Design review of a nanobody against methionine–tRNA ligase

A tryptophan in a surface loop is the most distinctive residue of this site on methionine–tRNA ligase from the Microgenomates group. The target sequence may cover only one domain of the enzyme. All structures were modelled, and every statement about binding came from a prediction of the interface, not from a measurement.

Target sequence: MKKDPITFDQFTALDIRVGYIVDCQRVEGSEKLLLSTVDLGADYGTVTILSGIGPWFGPADLKGKKTAFLANLAPRPMMGHISQGMMLLVDAEDDTGKPLIMDLPSDSIPGQILR

Starting nanobody: QVQLQESGGGLVQAGGSLRLSCAVSGSTLRIVITDWYRQAPGKQRELVASLLVTGRTSYADSVKGRFTITRDNAKNTVYLQMNSLKPEDTAVYYCHADFQRTVSPAYSEHYWGQGTQVTVSS

Modelled complex:
Amino acid sequence: MKKDPITFDQFTALDIRVGYIVDCQRVEGSEKLLLSTVDLGADYGTVTILSGIGPWFGPADLKGKKTAFLANLAPRPMMGHISQGMMLLVDAEDDTGKPLIMDLPSDSIPGQILR
Amino acid sequence: QVQLQESGGGLVQAGGSLRLSCAVSGSTLRIVITDWYRQAPGKQRELVASLLVTGRTSYADSVKGRFTITRDNAKNTVYLQMNSLKPEDTAVYYCHADFQRTVSPAYSEHYWGQGTQVTVSS
């Protein structure tokens, strides 16, 4: 289903950038949460981001990946951690529900802006 | 517009068995976890069994080896098979679904059934 149109100002409010996943671990007490330590470039530095992808992915699948993040999502405390952004993934097309991790060009650099 | 409907509860003698069903309406959902919880009178609701969308299961220690959670994808139904029932299993059993519109856990949606009573007489 198509979403309603947005303005260009609404789009430019989003800070979508390249992030490099320096480390990843499962969250104790949670079947679904992975906690990623993500390098978002010099201005954000390294942040922590919670993602509900643990049913399909383990820490080894995430560590070392370079993908896109929404960097300026308001921080949220959850399960004893603070989530400082959101990983962007391709939604599943099948009934497994497994999202797809986007590959970025090898020459992309953490902190580069998607526009 | 997700609905969960439990069925299969009732009165059973200790040592007996029951199978609870949780029918899910709205098959376009991104359900990541389907759980069974229970709540005895005067007690807090507790997690009994979990089924991840991948098929991985987990159980509370109090029910391990006696309860089994399964799914029939063709029927959009999750089951809780309860064997070797004890009076302390008496509770209202609730089906719960964790629906993930986005991967950020702050925006998960949680759907609950209305519950089905299980009473185990000694």

Residues are numbered sequentially along each chain, without an antibody numbering scheme. Each round made replacements in the parent, the best nanobody up to that point, and was judged against it.

Round 1 made A106Y in CDR3, where the alanine lay against the target's R76. Under this replacement, the interface was predicted to become much weaker. The variant had no reliable pose from which to read contacts, but a tyrosine ring may have been too large for the alanine's place.

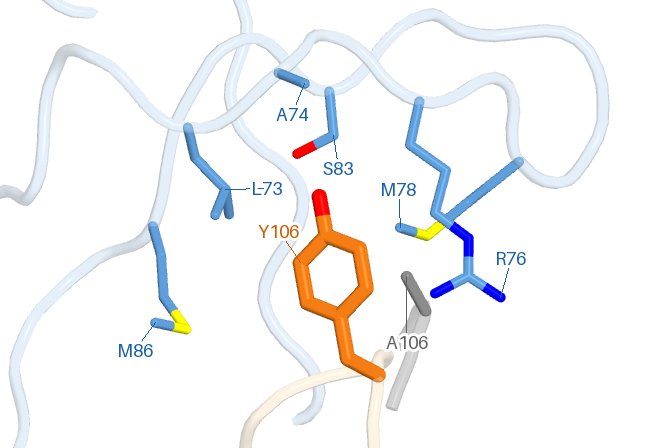
A106Y near the target's L73, R76, M78 and M86, with the old side chain gray, the new one orange and target residues blue. The close-ups each come from a single predicted structure, whose polar contacts are dashed; a bond that most other predictions lack is treated as absent in the text.

Round 2 tried A106K at the same alanine beside the target's R76. With lysine engineered in, the nanobody was expected to be a far looser partner, and no dependable pose emerged. Repulsion from the arginine could have contributed, though size would account for both this result and that of the uncharged tyrosine.

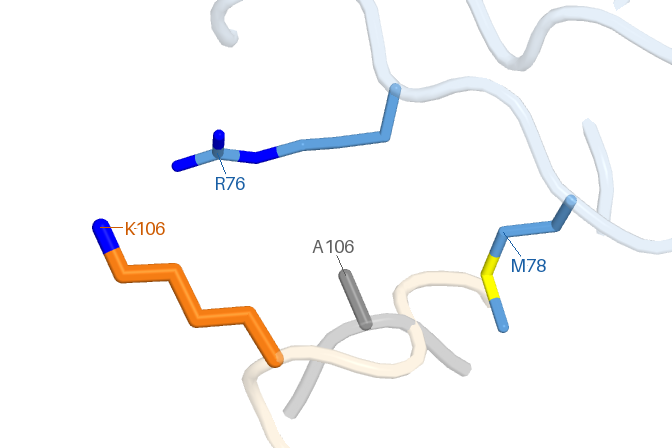
A106K, laid onto the parent's pose, with the target's R76 and M78.

Round 3 made R30V in CDR1, where the arginine formed a salt bridge with the target's D91. The bottom line was poorer predicted binding. The variant's placement was uncertain, but valine is short and uncharged, so losing the salt bridge was the likely cost.

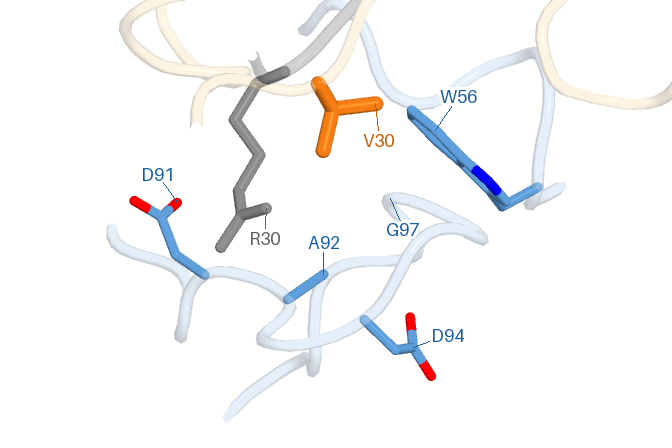
R30V with the target's W56, D91 and D94.

Round 4 made I33T in CDR1, at an isoleucine resting on the target's K32. Set against the parent, the variant was about the same in predicted binding. Threonine still touched K32, and the binder's V32 now did too, while the binder's Q100 and S108 lost their hydrogen bonds to the target's G52 backbone and K32, respectively. Position 33 apparently did not need a purely hydrophobic side chain. The parent was retained.

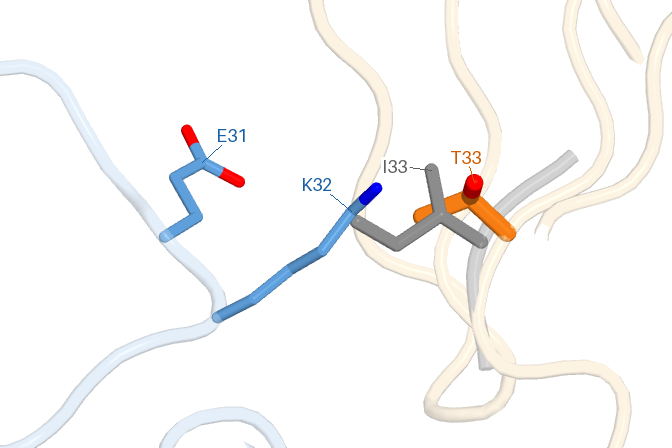
I33T with the target's E31 and K32.

Round 5 combined L52N, Q100Y and A106W. The CDR2 leucine lay against the target's E31 and P55, the CDR3 glutamine touched G52 and hydrogen-bonded to its backbone, and the alanine met R76. Following these replacements, the modelled complex showed greatly impaired binding and no settled pose. Tryptophan fitted the pattern of large residues faring badly at 106, but either of the other changes could have shared the blame.

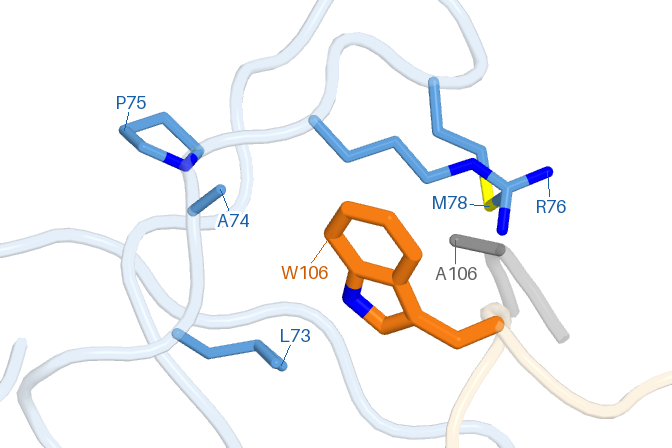
A106W with the target's L73, P75, R76 and M78.

Round 6 made Y107H in CDR3, where the tyrosine leaned on the target's L73. Predicted affinity went down, and the variant could not be placed with confidence. The smaller, more polar histidine ring was probably a poorer match for a leucine surface.

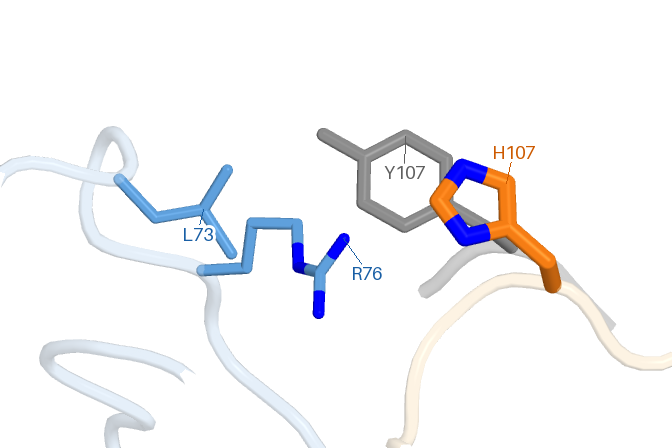
Y107H with the target's L73 and R76.

Round 7 made D98E, Q100P and S104N, all in CDR3. The aspartate formed a salt bridge with the target's K32, the glutamine bonded to the G52 backbone, and the serine touched M86. Under this set, the computed interface became far weaker, with no trustworthy pose. Glutamate keeps the charge but changes its reach, and proline both removes the glutamine's amide and constrains the loop. Either might have mattered, but none of the three was tested alone.

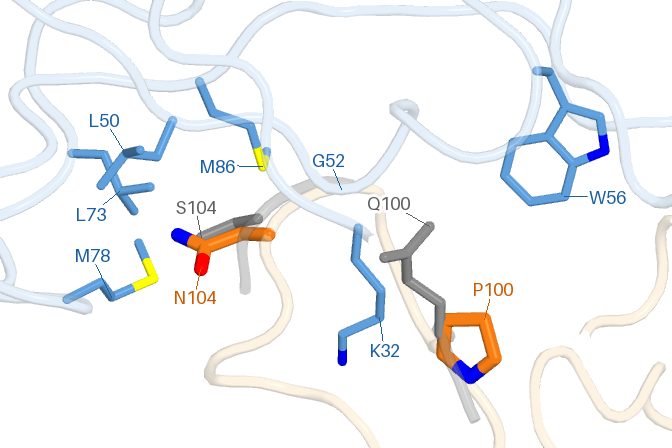
S104N and Q100P with the target's K32, G52, W56 and M86.

Round 8 combined I33F, R56N and S104P. The isoleucine sat on the target's K32, the CDR2 arginine only grazed E31, and the serine lay on M86. With these built in, the target was predicted to find the nanobody a much looser partner. No clear pose was available to separate the possible causes, which included a bulky ring crowding K32 and a proline distorting CDR3.

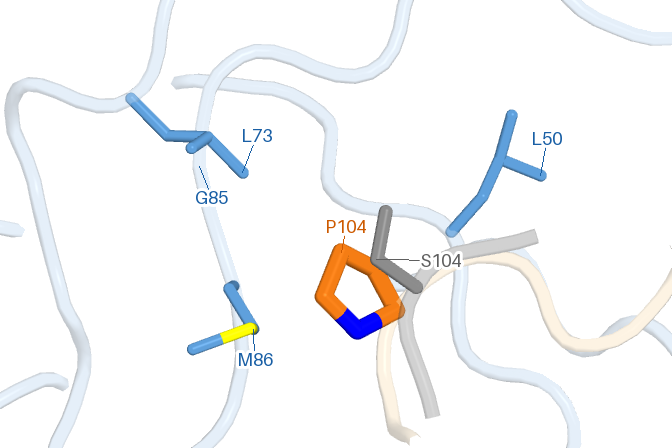
S104P with the target's L50, L73 and M86.

Round 9 made I33S, T54L and S104N. The isoleucine contacted the target's K32, the CDR2 threonine P55 and W56, and the serine M86. The net result was improved predicted binding, and all three were carried into the new parent. The binder's S33 now hydrogen-bonded to the target's K32, while its S108 stopped doing so and its V32 moved into contact with that lysine. The new leucine lay on the target's W56, and the asparagine kept the M86 contact. A hydroxyl suits a lysine's charged tip and a leucine suits an indole ring, but the gain could not be assigned to one replacement. S104N had also been part of round 7, so it was evidently tolerable in different company.

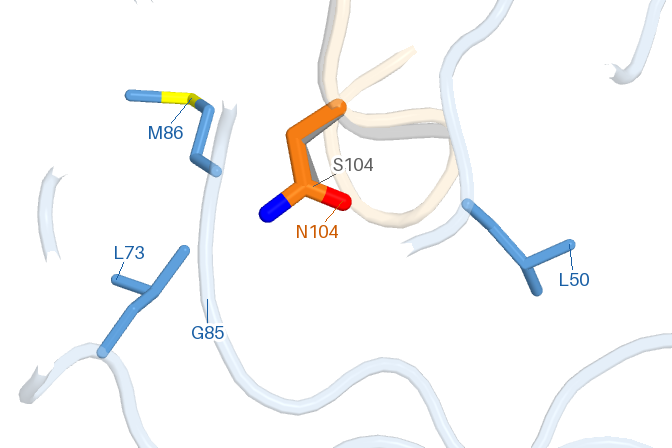
S104N with the target's L50, L73, G85 and M86.

Round 10 combined L29M, D98G and N104D. The CDR1 leucine touched the target's D95, the aspartate lay against K32 in a salt bridge, and the asparagine rested on M86. Compared with the parent, the variant's computed binding was inferior. Methionine touched the target's D94 instead, glycine scarcely reached K32, and the binder's Y107 left the target's L73. The new D104 stayed on M86 and formed a salt bridge with the target's R76. That pairing apparently did not make up for the other changes, of which the lost bridge to K32 was a plausible but unisolated cause.

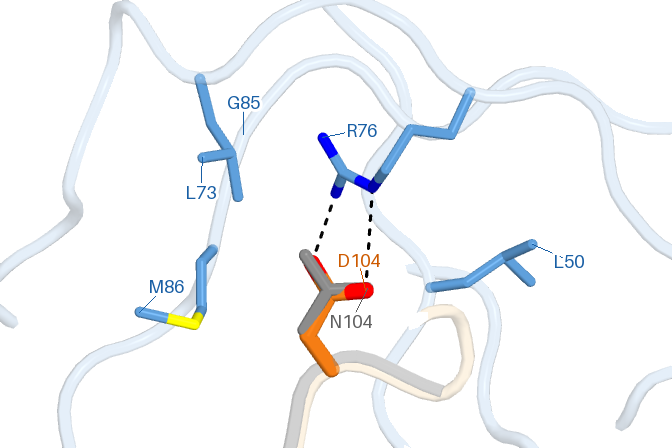
N104D with the target's L73, R76 and M86.

Round 11 made V53I in CDR2, where the valine sat against the target's W56. After the replacement, the complex showed essentially unchanged predicted binding, and the parent kept its valine. Isoleucine made the same contact, which suggested that one extra carbon on a similarly branched side chain could be accommodated but added little.

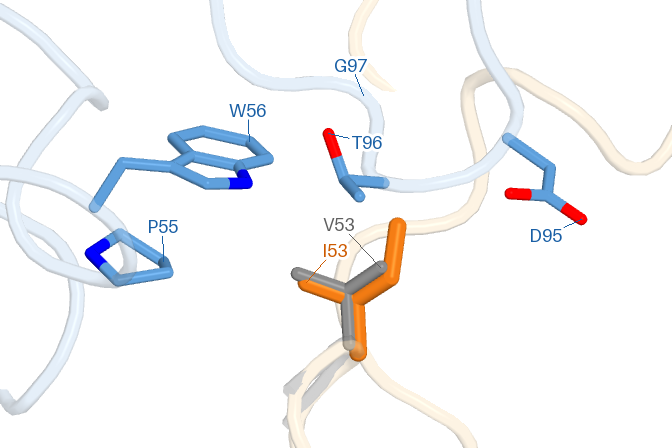
V53I with the target's P55, W56 and T96.

Round 12 made P105Y in CDR3, where the proline lay against the target's L33, L50 and M78. Predicted affinity went up, and the variant became the parent. The pose shifted, with tyrosine now against the target's L73, R76 and M86 and its backbone hydrogen-bonded to R76. The binder's R56 and N104 gained hydrogen bonds to the target's backbone at E31 and M87, respectively, and its V103 reached the target's W56. In exchange, the binder's Q100 drew back from the target's G52, V103 left L89, and A106 left R76. An aromatic ring can lie along both an arginine and hydrophobic side chains, which probably helped, although the benefit may have come from the whole rearrangement.

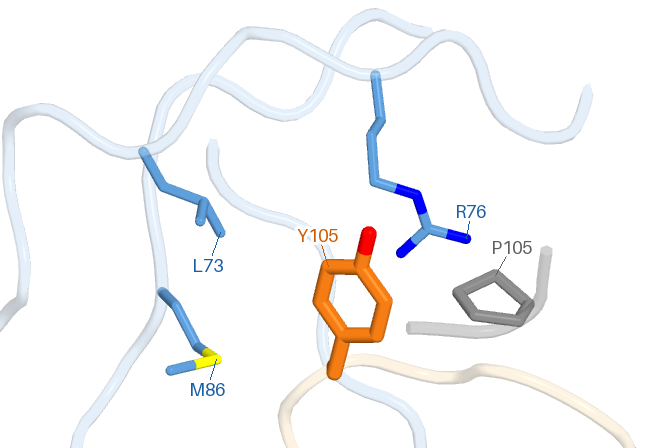
P105Y, with the earlier binder laid onto the new pose, beside the target's L73, R76 and M86.

Round 13 made V53M, at the valine contacting the target's W56. Under this replacement, the interface was predicted to be much weaker, and the pose was unresolved. Since isoleucine had been tolerated in the previous parent, hydrophobicity alone seemed insufficient here. The position probably needed a compact side chain branched near the backbone, and methionine is long and flexible.

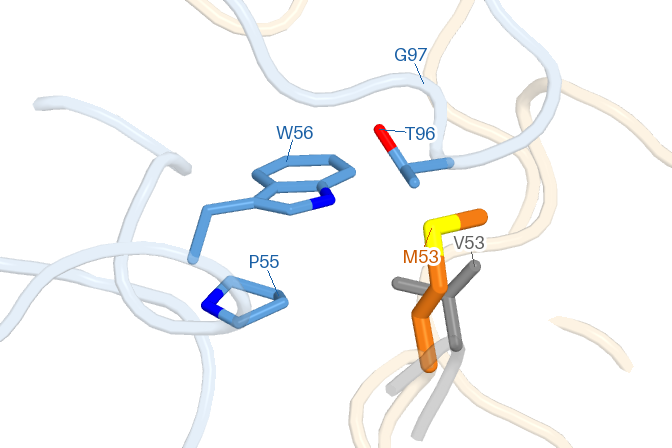
V53M with the target's P55, W56 and T96.

Round 14 combined S33D, Q100R and Y105T. The serine hydrogen-bonded to the target's K32, the glutamine only brushed K32 and G52, and the tyrosine covered L73, R76 and M86, with a backbone bond to R76. So altered, the nanobody was expected to be a far looser partner, and it had no convincing pose. Threonine could hardly have covered the ring's surface, and arginine may have been repelled by K32. Aspartate could in principle pair with that lysine, but its own effect remained unknown.

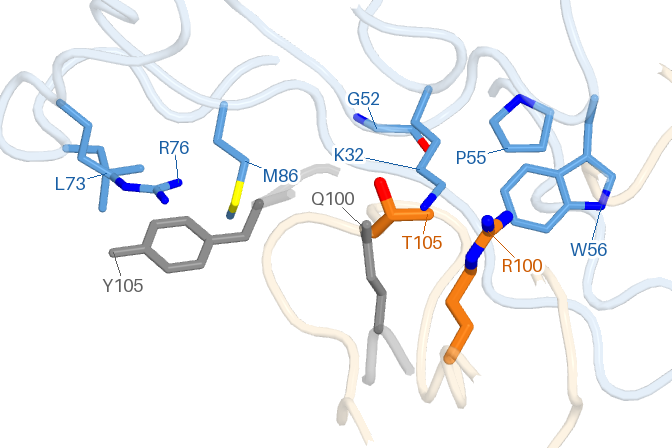
Y105T and Q100R, laid onto the parent's pose, with the target's K32, G52, L73, R76 and M86.

Round 15 made L29N, L54I and D98W. The binder's L29 touched the target's D95, its L54 lay on W56 and T96, and its D98 held the salt bridge to K32. The upshot was much poorer predicted binding, without a reliable pose. Putting a bulky, uncharged ring in place of the lysine's partner was the most obvious suspect, though the two leucine replacements could not be cleared.

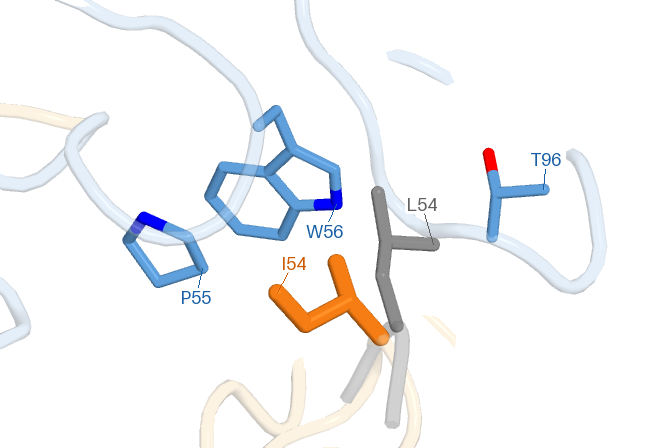
L54I with the target's P55, W56 and T96.

Round 16 made T102M in CDR3. The threonine had touched the target's M86 in the starting design but had no consistent contact in the current parent. Set against that parent, the variant was superior in predicted binding, and the replacement was kept. Methionine lay against M86, and its longer hydrophobic side chain probably spanned a gap that threonine had left open.

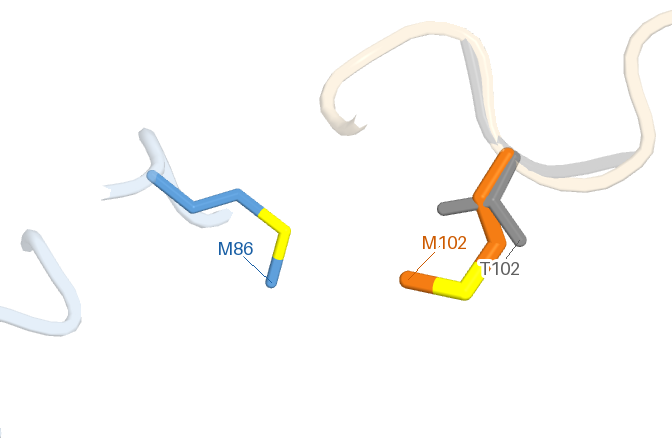
T102M with the target's M86.

The best design overall came from round 16 and carried I33S, T54L, T102M, S104N and P105Y. Its predicted binding was far better than that of the starting nanobody, although confidence in the modelled interface was only moderate.

Final nanobody: QVQLQESGGGLVQAGGSLRLSCAVSGSTLRIVSTDWYRQAPGKQRELVASLLVLGRTSYADSVKGRFTITRDNAKNTVYLQMNSLKPEDTAVYYCHADFQRMVNYAYSEHYWGQGTQVTVSS

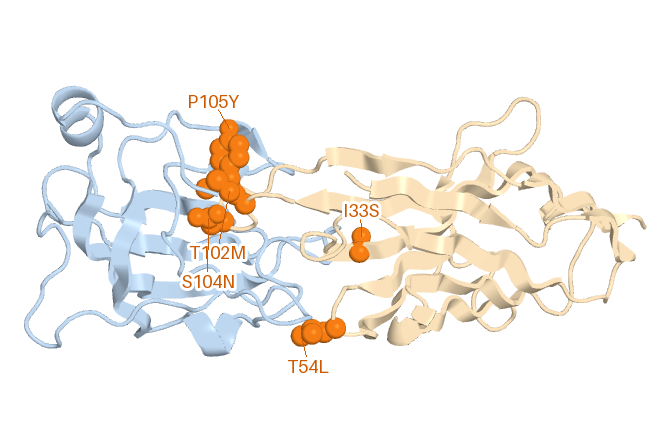
The whole final complex, with the target pale blue, the binder pale orange and side chains that differ from the start as orange spheres.

The predictions favored a binder that covered the target's W56 with aliphatic side chains from positions 32, 53, 54 and 103, with valine or isoleucine at 53. The binder's V103 also anchored CDR3 through a backbone-to-backbone hydrogen bond with the target's G52. Around the target's M86, they favored methionine at 102 and a tyrosine at 105 that also reached L73 and R76, the two gains traced to single replacements. Asparagine at 104 fitted between them and bonded to the target's M87 backbone.

Among the charged contacts, the predictions favored arginine at 30 opposite the target's D91. The best design also met the target's K32 with aspartate at 98 and serine at 33, and paired its R56 with the target's E31, despite the like charge of the target's R26 nearby. Every variant that replaced D98 or Q100 was predicted to bind worse, though always with other changes present. The clearest things to avoid were valine at 30, methionine at 53 and, at least in the starting pose, histidine at 107 or a large side chain at 106.